# Side-chain edits in a minibinder against a bacterial dTTP/UTP pyrophosphatase

The site on this bacterial dTTP/UTP pyrophosphatase posed a mixed chemical problem. A strand offered backbone hydrogen bonds, a helix presented nonpolar side chains among basic ones, and the nearby loops carried both kinds of charge. A binder had to cover the nonpolar surface while compensating any polar group it removed from water.

Target sequence: MKMILASASPRRKELLQLIGLNPEILIPDIDERIRPGETPGVFLKRVTIAKGISVYRKKYFSHLLVSADTIVMCADSLIGKPVDREDAFRMLTQLSGQRHEVLTGMALISQGETLFEISRTAVYFKELSKGEIDFYLDREDYLDKAGAYAIQGRAAIFVEKIEGCFFNVMGFPLNLFYRMLQGRGLNLYE

Starting binder, 65 residues: KVRLRLEPTSPESARDPFFPAFREEEVDDNGYDEDDDEEEEEIDIIIRDSNGRVSRYRLIIDFSQ

A model of the two together, with the target as the first chain:
């Protein structure tokens, strides 16, 4: 099975490698800005599928192409990537002591058919002091991360619990991916 | 360098245009296509979402300048 990951994310490549896959990488270049009137669910579906389609070609008909997009929702508000340190501080303050949700859209393109699914995971942060937020922002690369954090780094000390898939919080819900493959009659363990 | 666009091919897809025209972009081609007479590819795409809804599009890939 020849596999393509339509993503610039090294994390998503690493997660596929964790389960023994070595995808070819194609980097999408699409407009990922939310549009006026677009709900978060519609936005997620559009961007996820658009990433895959943007690099899809006739020669890939027999390949398996996978794309993903991840957003953070808190109190019904979409939380994007911070533009600077002040914005990141504001985002972490907003997440402090709150339940937020990480949603990852997954698209699989195979033999002319695209399957789209969403994985949703709740994440609970402890109350964060200014000092704890400053400690994190001084030491982590936060600008390229929705909600200004990555669970697999120093922000691990902020997380009280999660409800759902840990790998979804990292940006690639491996169990959903496996179930989507099974729905297409594909089998990783044979 | 290619330009991409989606055209709905069913009434349901026409009512729900989630996919704007893609901007023109330079994309690395992962090897030559042996069909060297194409200036444009048209690919039928069927999208099945988490609610079981099916949408149909034509993906048009323009290889011309």
């Amino acid at each position: 099975m020849k596999m393509i990951l339509a993503s610039a994310s090294p994390r998503r490549k690493e997660l596929l490698q964790l389960i023994g896959l070595n995808p070819e990488i194609l980097i999408p270049d699409i407009d990922e800005r939310i549009r006026p009137g677009e709900t978060p669910g519609v936005f997620l579906k559009r961007v996820t599928i658009a990433k895959g389609i943007s690099v899809y070609r006739k020669k890939y008909f027999s390949h398996l192409l996978v794309s993903a997009d991840t957003i953070v929702m808190c109190a019904d508000s979409l939380i994007g990537k911070p533009v600077d340190r002040e914005d990141a501080f504001r985002m972490l303050t907003q997440l402090s002591g709150q339940r937020h949700e990480v949603l990852t859209g997954m698209a699989l393109i195979s033999q002319g058919e695209t399957l789209f699914e969403i994985s949703r995971t709740a994440v609970y942060f402890k109350e964060l002091s200014k000092g704890e937020i400053d400690f994190y922002l001084d030491r982590e690369d936060y600008l390229d991360k929705a909600g200004a954090y990555a669970i697999q780094g120093r922000a691990a000390i902020f997380v009280e619990k999660i409800e759902g898939c840990f790998f979804n919080v990292m940006g690639f819900p491996l169990n959903l991916f496996y179930r989507m493959l099974q729905g297409r009659g594909l089998n990783l363990y044979e | 360098k290619v330009r991409l666009r989606l055209e709905p091919t069913s009434p349901e897809s026409a009512r729900d245009p989630f996919f704007p025209a893609f901007r023109e972009e330079e994309v690395d081609d992962n090897g030559y296509d042996e069909d060297d007479d194409e200036e444009e590819e048209e690919i039928d795409i069927i999208i099945r979402d988490s609610n079981g809804r099916v949408s149909r599009y034509r993906l048009i890939i323009d290889f011309s300048q």

All structures and binding outcomes here were computed predictions, not measurements.

Initially, binder I46, R48 and S50 paired through their backbones with target G112, T114 and F116. Binder L6, F22 and L59 gathered around target I53, while binder R48 and D49 formed salt bridges with target E113 and K45, respectively. Each mutant was built on the running best and compared with it.

## F to Y at position 19, E to D at position 41

The predicted outcome was essentially unchanged affinity, and the starting design remained the running best. Neither ring at helix position 19 made a steady contact. At strand position 41, the shorter aspartate stayed against target K58, trading a hydrogen bond to its backbone for a salt bridge.

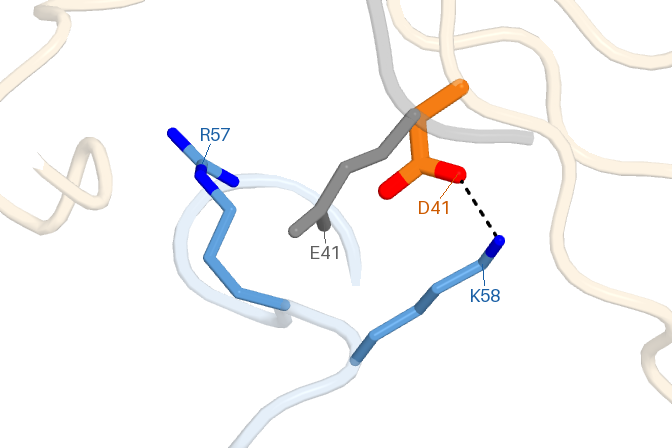
E to D at position 41, with the old side chain gray, the new one orange, and target R57 and K58 blue. In every panel, a dashed line is a polar contact in that particular model; the description keeps to bonds found in a majority of the models.

## F to M at position 22, I to E at position 61

Carrying these edits, the binder was expected to attach less firmly. Binder F22 had rested on target A50 and I53, and binder I61 on target R57. The mutant could not be placed reliably, so poorer nonpolar packing was only a possible cause.

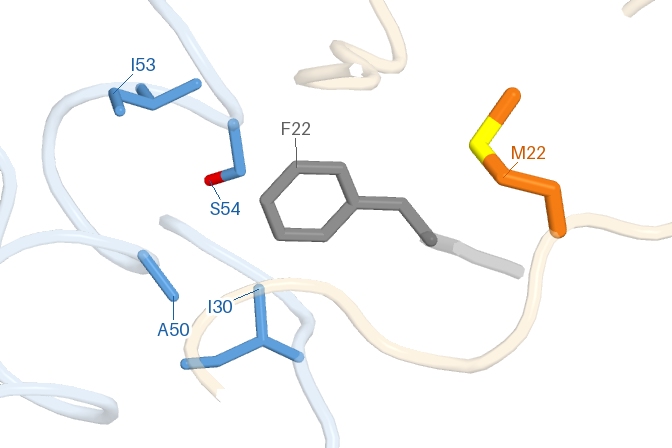
F to M at position 22, overlaid on the earlier pose beside target I30, A50, I53 and S54.

## E to Q at position 26, S to G at position 50

The predicted effect was stronger binding, and both edits entered the running best. Unlike the glutamate, Q26 in the binder helix hydrogen-bonded to the backbone of target D29, perhaps because a neutral amide approached that acidic residue more easily. Binder loop residue G50 kept the backbone bond to target F116 but gave up contact with E117. Binder F19 and A21 gained backbone bonds to target R35 and D31, respectively. Neither edit was tested alone.

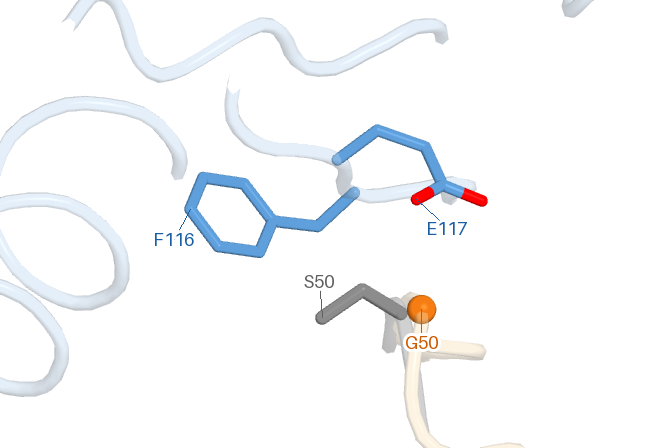
S to G at position 50, with target F116 and E117.

## F to M at position 18, F to P at position 22, I to W at position 45

These substitutions greatly reduced predicted affinity, leaving no dependable pose. Binder F18 had covered target R46 and I49, binder F22 the adjoining helical surface, and binder I45 target Y56. Proline may have disrupted the binder helix, although losing both phenyl rings or adding a bulky tryptophan could also have mattered.

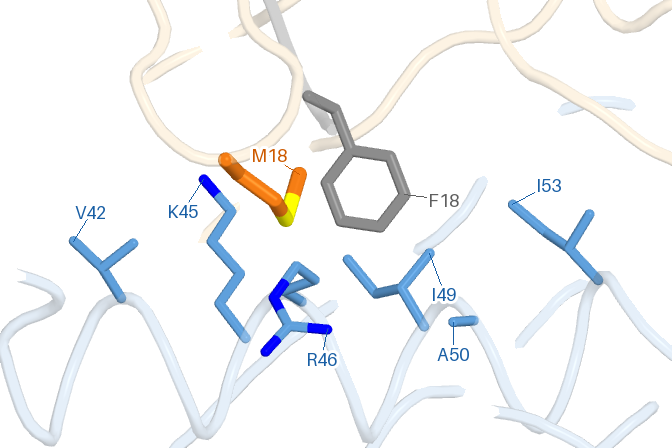
F to M at position 18, with target K45, R46 and I49.

## R to H at position 23, N to F at position 30, I to W at position 47

The prediction was a large loss of affinity. Binder R23 had formed a salt bridge with target D29, binder N30 had hydrogen-bonded to target Y60, and binder I47 had touched target I49. Lost polar bonds and crowding were plausible causes, but no trustworthy complex emerged to distinguish them.

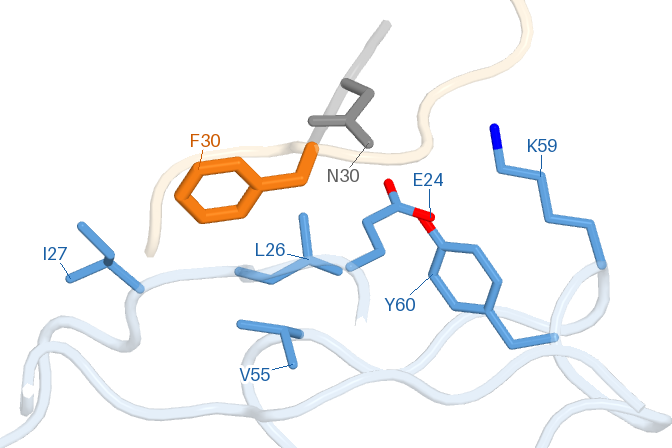
N to F at position 30, with target L26, V55 and Y60.

## I to H at position 45, I to T at position 46

With these strand edits, the modelled binder held less firmly. Position 45 left target Y56 for G112 and E113 and hydrogen-bonded to T114, while binder T46 preserved the backbone pairing. The pose shifted, and the bonds to target R35 and D31 disappeared. These contacts did not establish the cause.

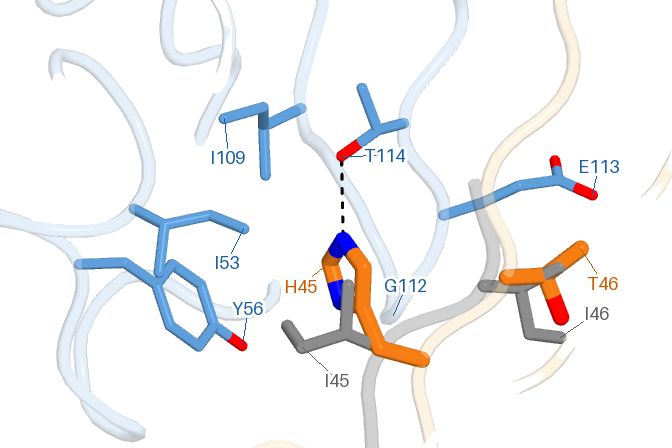
I to H at position 45 and I to T at position 46, with target Y56, G112, E113 and T114.

## F to Y at position 19, I to T at position 46

Binding was predicted to become neither appreciably stronger nor weaker. Binder T46 still paired with target G112 and T114 but no longer leaned on E113. As the pose moved, the backbone bond to target R35 passed from binder position 19 to A21, which released target D31.

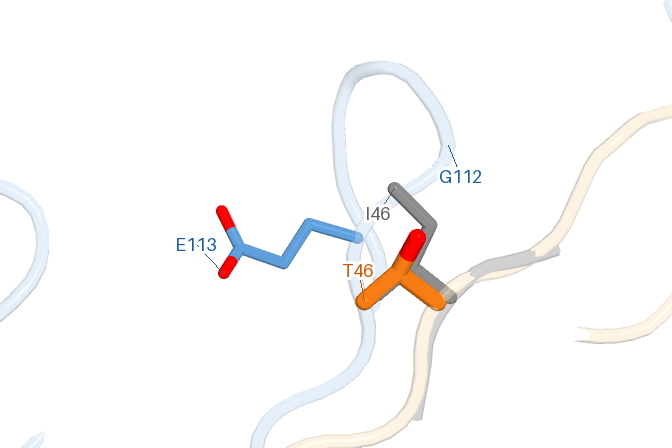
I to T at position 46, with target G112 and E113.

## E to A at position 25, I to H at position 45, S to N at position 55

These substitutions were roughly neutral for computed affinity. In a shifted pose, binder A25 reached target R46, binder H45 again bonded to target T114, and binder N55 made no lasting contact. The new packing may have offset lost contacts with target Y56, R35 and D31.

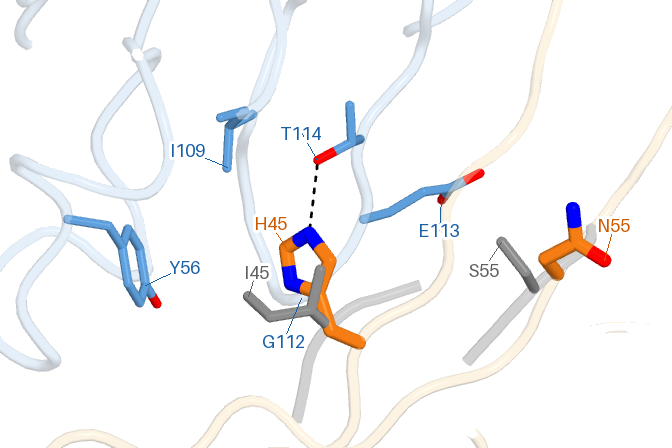
I to H at position 45 and S to N at position 55, with target Y56, E113 and T114.

## F to W at position 22, I to Q at position 43

For this pair, the predicted outcome was a loss of affinity. In the altered pose, binder W22 lay on target I49 and A50, away from I53. Binder Q43 abandoned target Y56, R57 and K58 to hydrogen-bond with E113 and T114. The new bonds apparently did not repay the lost packing.

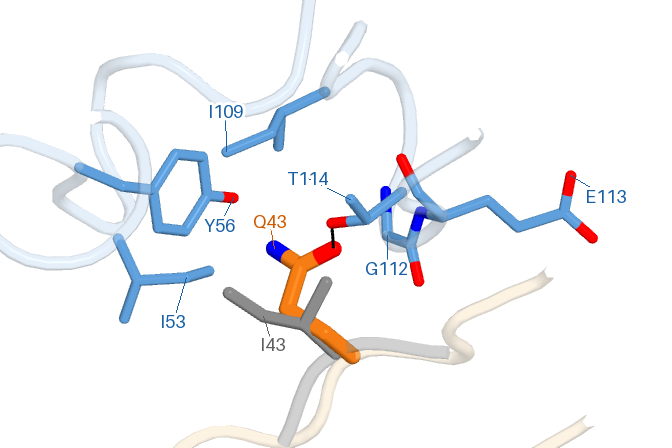
I to Q at position 43, with the old binder overlaid on the new pose near target G112, E113 and T114.

## D to N at position 33, E to M at position 42

This mutant was expected to attach about as firmly as the running best. Loop position 33 lost its salt bridge to target K59, position 42 still only grazed target K58, and binder N30 released target Y60. Those polar links therefore seemed to contribute little.

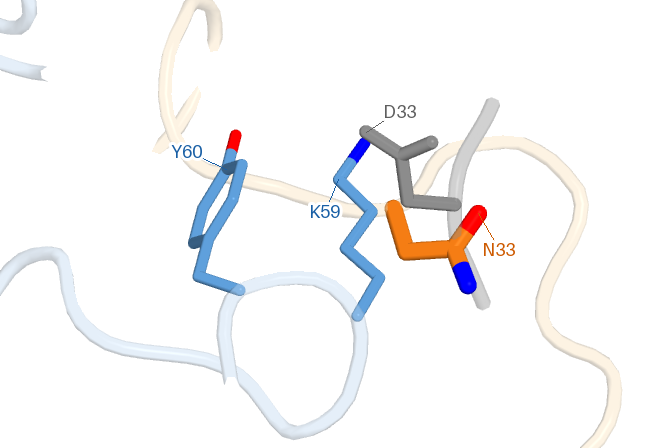
D to N at position 33, with target K59 and Y60.

## N to Y at position 30, I to M at position 47

The modelled effect was weaker binding. Binder Y30 exchanged a hydrogen bond to target Y60 for packing against L26 and V55, and binder M47 touched target T114 as well as I49. However, binder D49 lost its salt bridge to target K45, and binder G50 its bond to target F116, suggesting that the end of the paired strand had loosened.

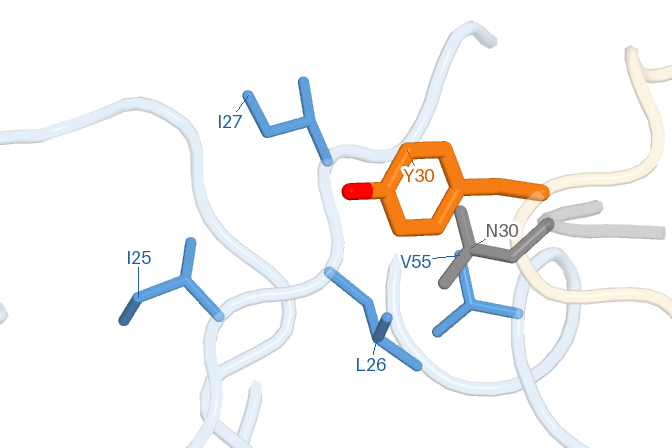
N to Y at position 30, with the old binder overlaid on the new pose near target L26 and V55.

## F to E at position 18, I to Y at position 46

These substitutions sharply reduced predicted affinity, and the binder's placement became uncertain. Glutamate put a charge where phenylalanine had covered target R46 and I49, while tyrosine added bulk to the strand paired with target G112 and T114. Either could have been responsible.

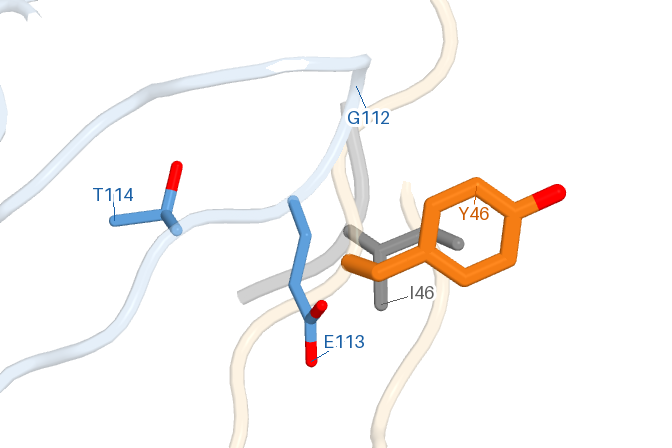
I to Y at position 46, with target G112, E113 and T114.

## L to M at position 6, R to K at position 23

The prediction was little change in affinity. Binder M6 still rested on target I53, and binder K23 kept the salt bridge to target D29 while losing a hydrogen bond to the target's I30 backbone. Preserving nonpolar character and positive charge, respectively, appeared sufficient.

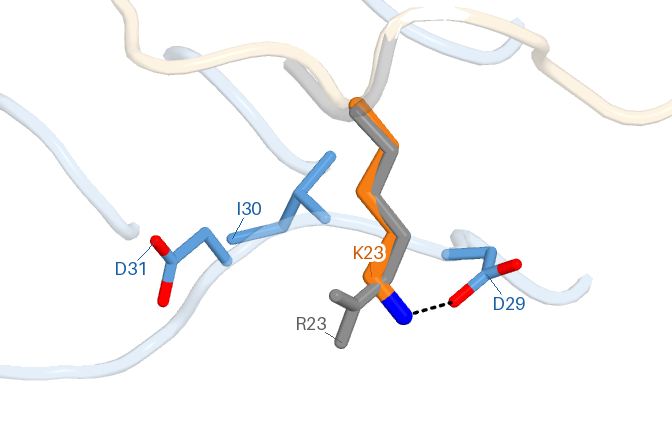
R to K at position 23, with target D29, I30 and D31.

## F to D at position 19, R to K at position 23, I to T at position 47

Carrying these edits, the binder was expected to attach far less firmly, with no credible pose. Lysine had been tolerated before, which implicated the other edits. Threonine offered target I49 less nonpolar surface, and aspartate may have destabilized the helix whose backbone had bonded to target R35.

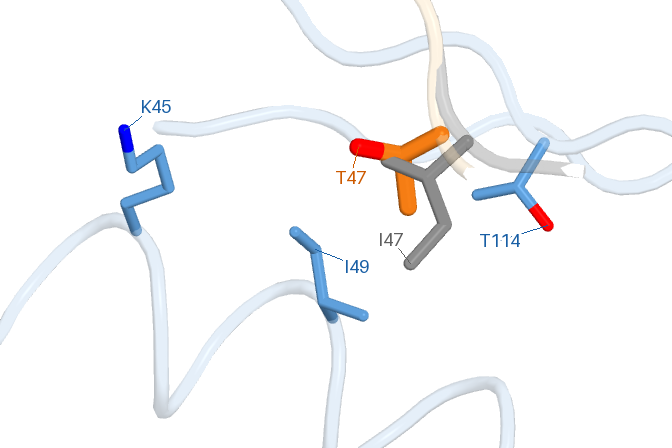
I to T at position 47, with target K45, I49 and T114.

## P to Q at position 20, E to A at position 25, I to T at position 46

The predicted effect was much stronger binding, and this mutant became the running best. Binder P20 had only brushed target R35, and Q20 made no steady contact. The pose shifted, bringing binder A21 and A25 onto target R46, binder F18 onto target K45, and binder L4 onto target I53. Binder T46 retained the strand pairing, while binder F19 and A21 lost their backbone bonds to the target.

Replacing proline may have let the helix settle against the target. The other two edits had appeared separately in mutants without a predicted gain, pointing to position 20 or to the combination, but neither possibility was isolated.

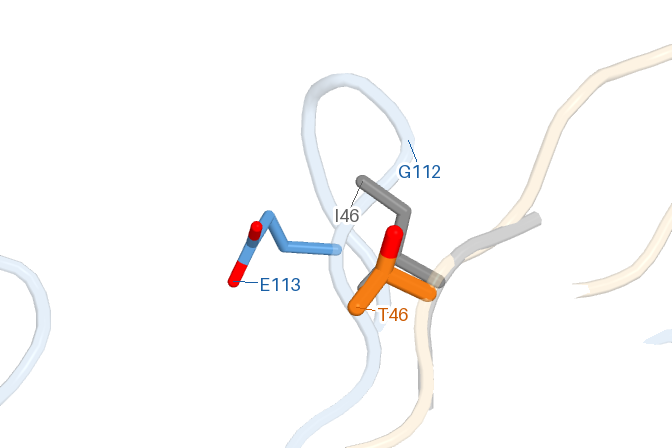
I to T at position 46, with target G112 and E113.

## The best design and what the target favored

The best design overall carried five edits: P to Q at position 20, E to A at 25, E to Q at 26, I to T at 46 and S to G at 50. Its interface was modelled with confidence, and its predicted binding far exceeded that of the start.

Final sequence: KVRLRLEPTSPESARDPFFQAFREAQVDDNGYDEDDDEEEEEIDITIRDGNGRVSRYRLIIDFSQ

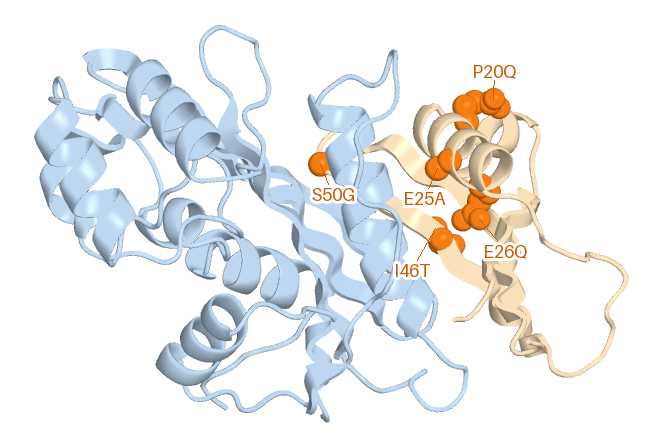
The final complex, with the target pale blue, the binder pale orange, and side chains differing from the start as orange spheres.

The predictions favored backbone pairing of binder positions 46, 48 and 50 with target G112, T114 and F116, flanked by salt bridges from binder R48 and D49. Isoleucine or threonine served at 46, and glycine suited 50. Against the target helix, the preferred binder placed phenylalanines at 18 and 22, aliphatic side chains at 4, 6, 47 and 59, and small alanines at 21 and 25. Isoleucines at 43 and 61 covered the loop around target R57, and neutral glutamines at 20 and 26 accompanied the predicted gains.

Changes at binder positions 33, 41 and 42 were tolerated, as were conservative ones at 6, 19 and 23. The predictions disfavored mutants that replaced binder F18, F22 or I47, made 43 or 61 polar, or put a bulky ring at 46, although each of those warnings rested on edits made in combination.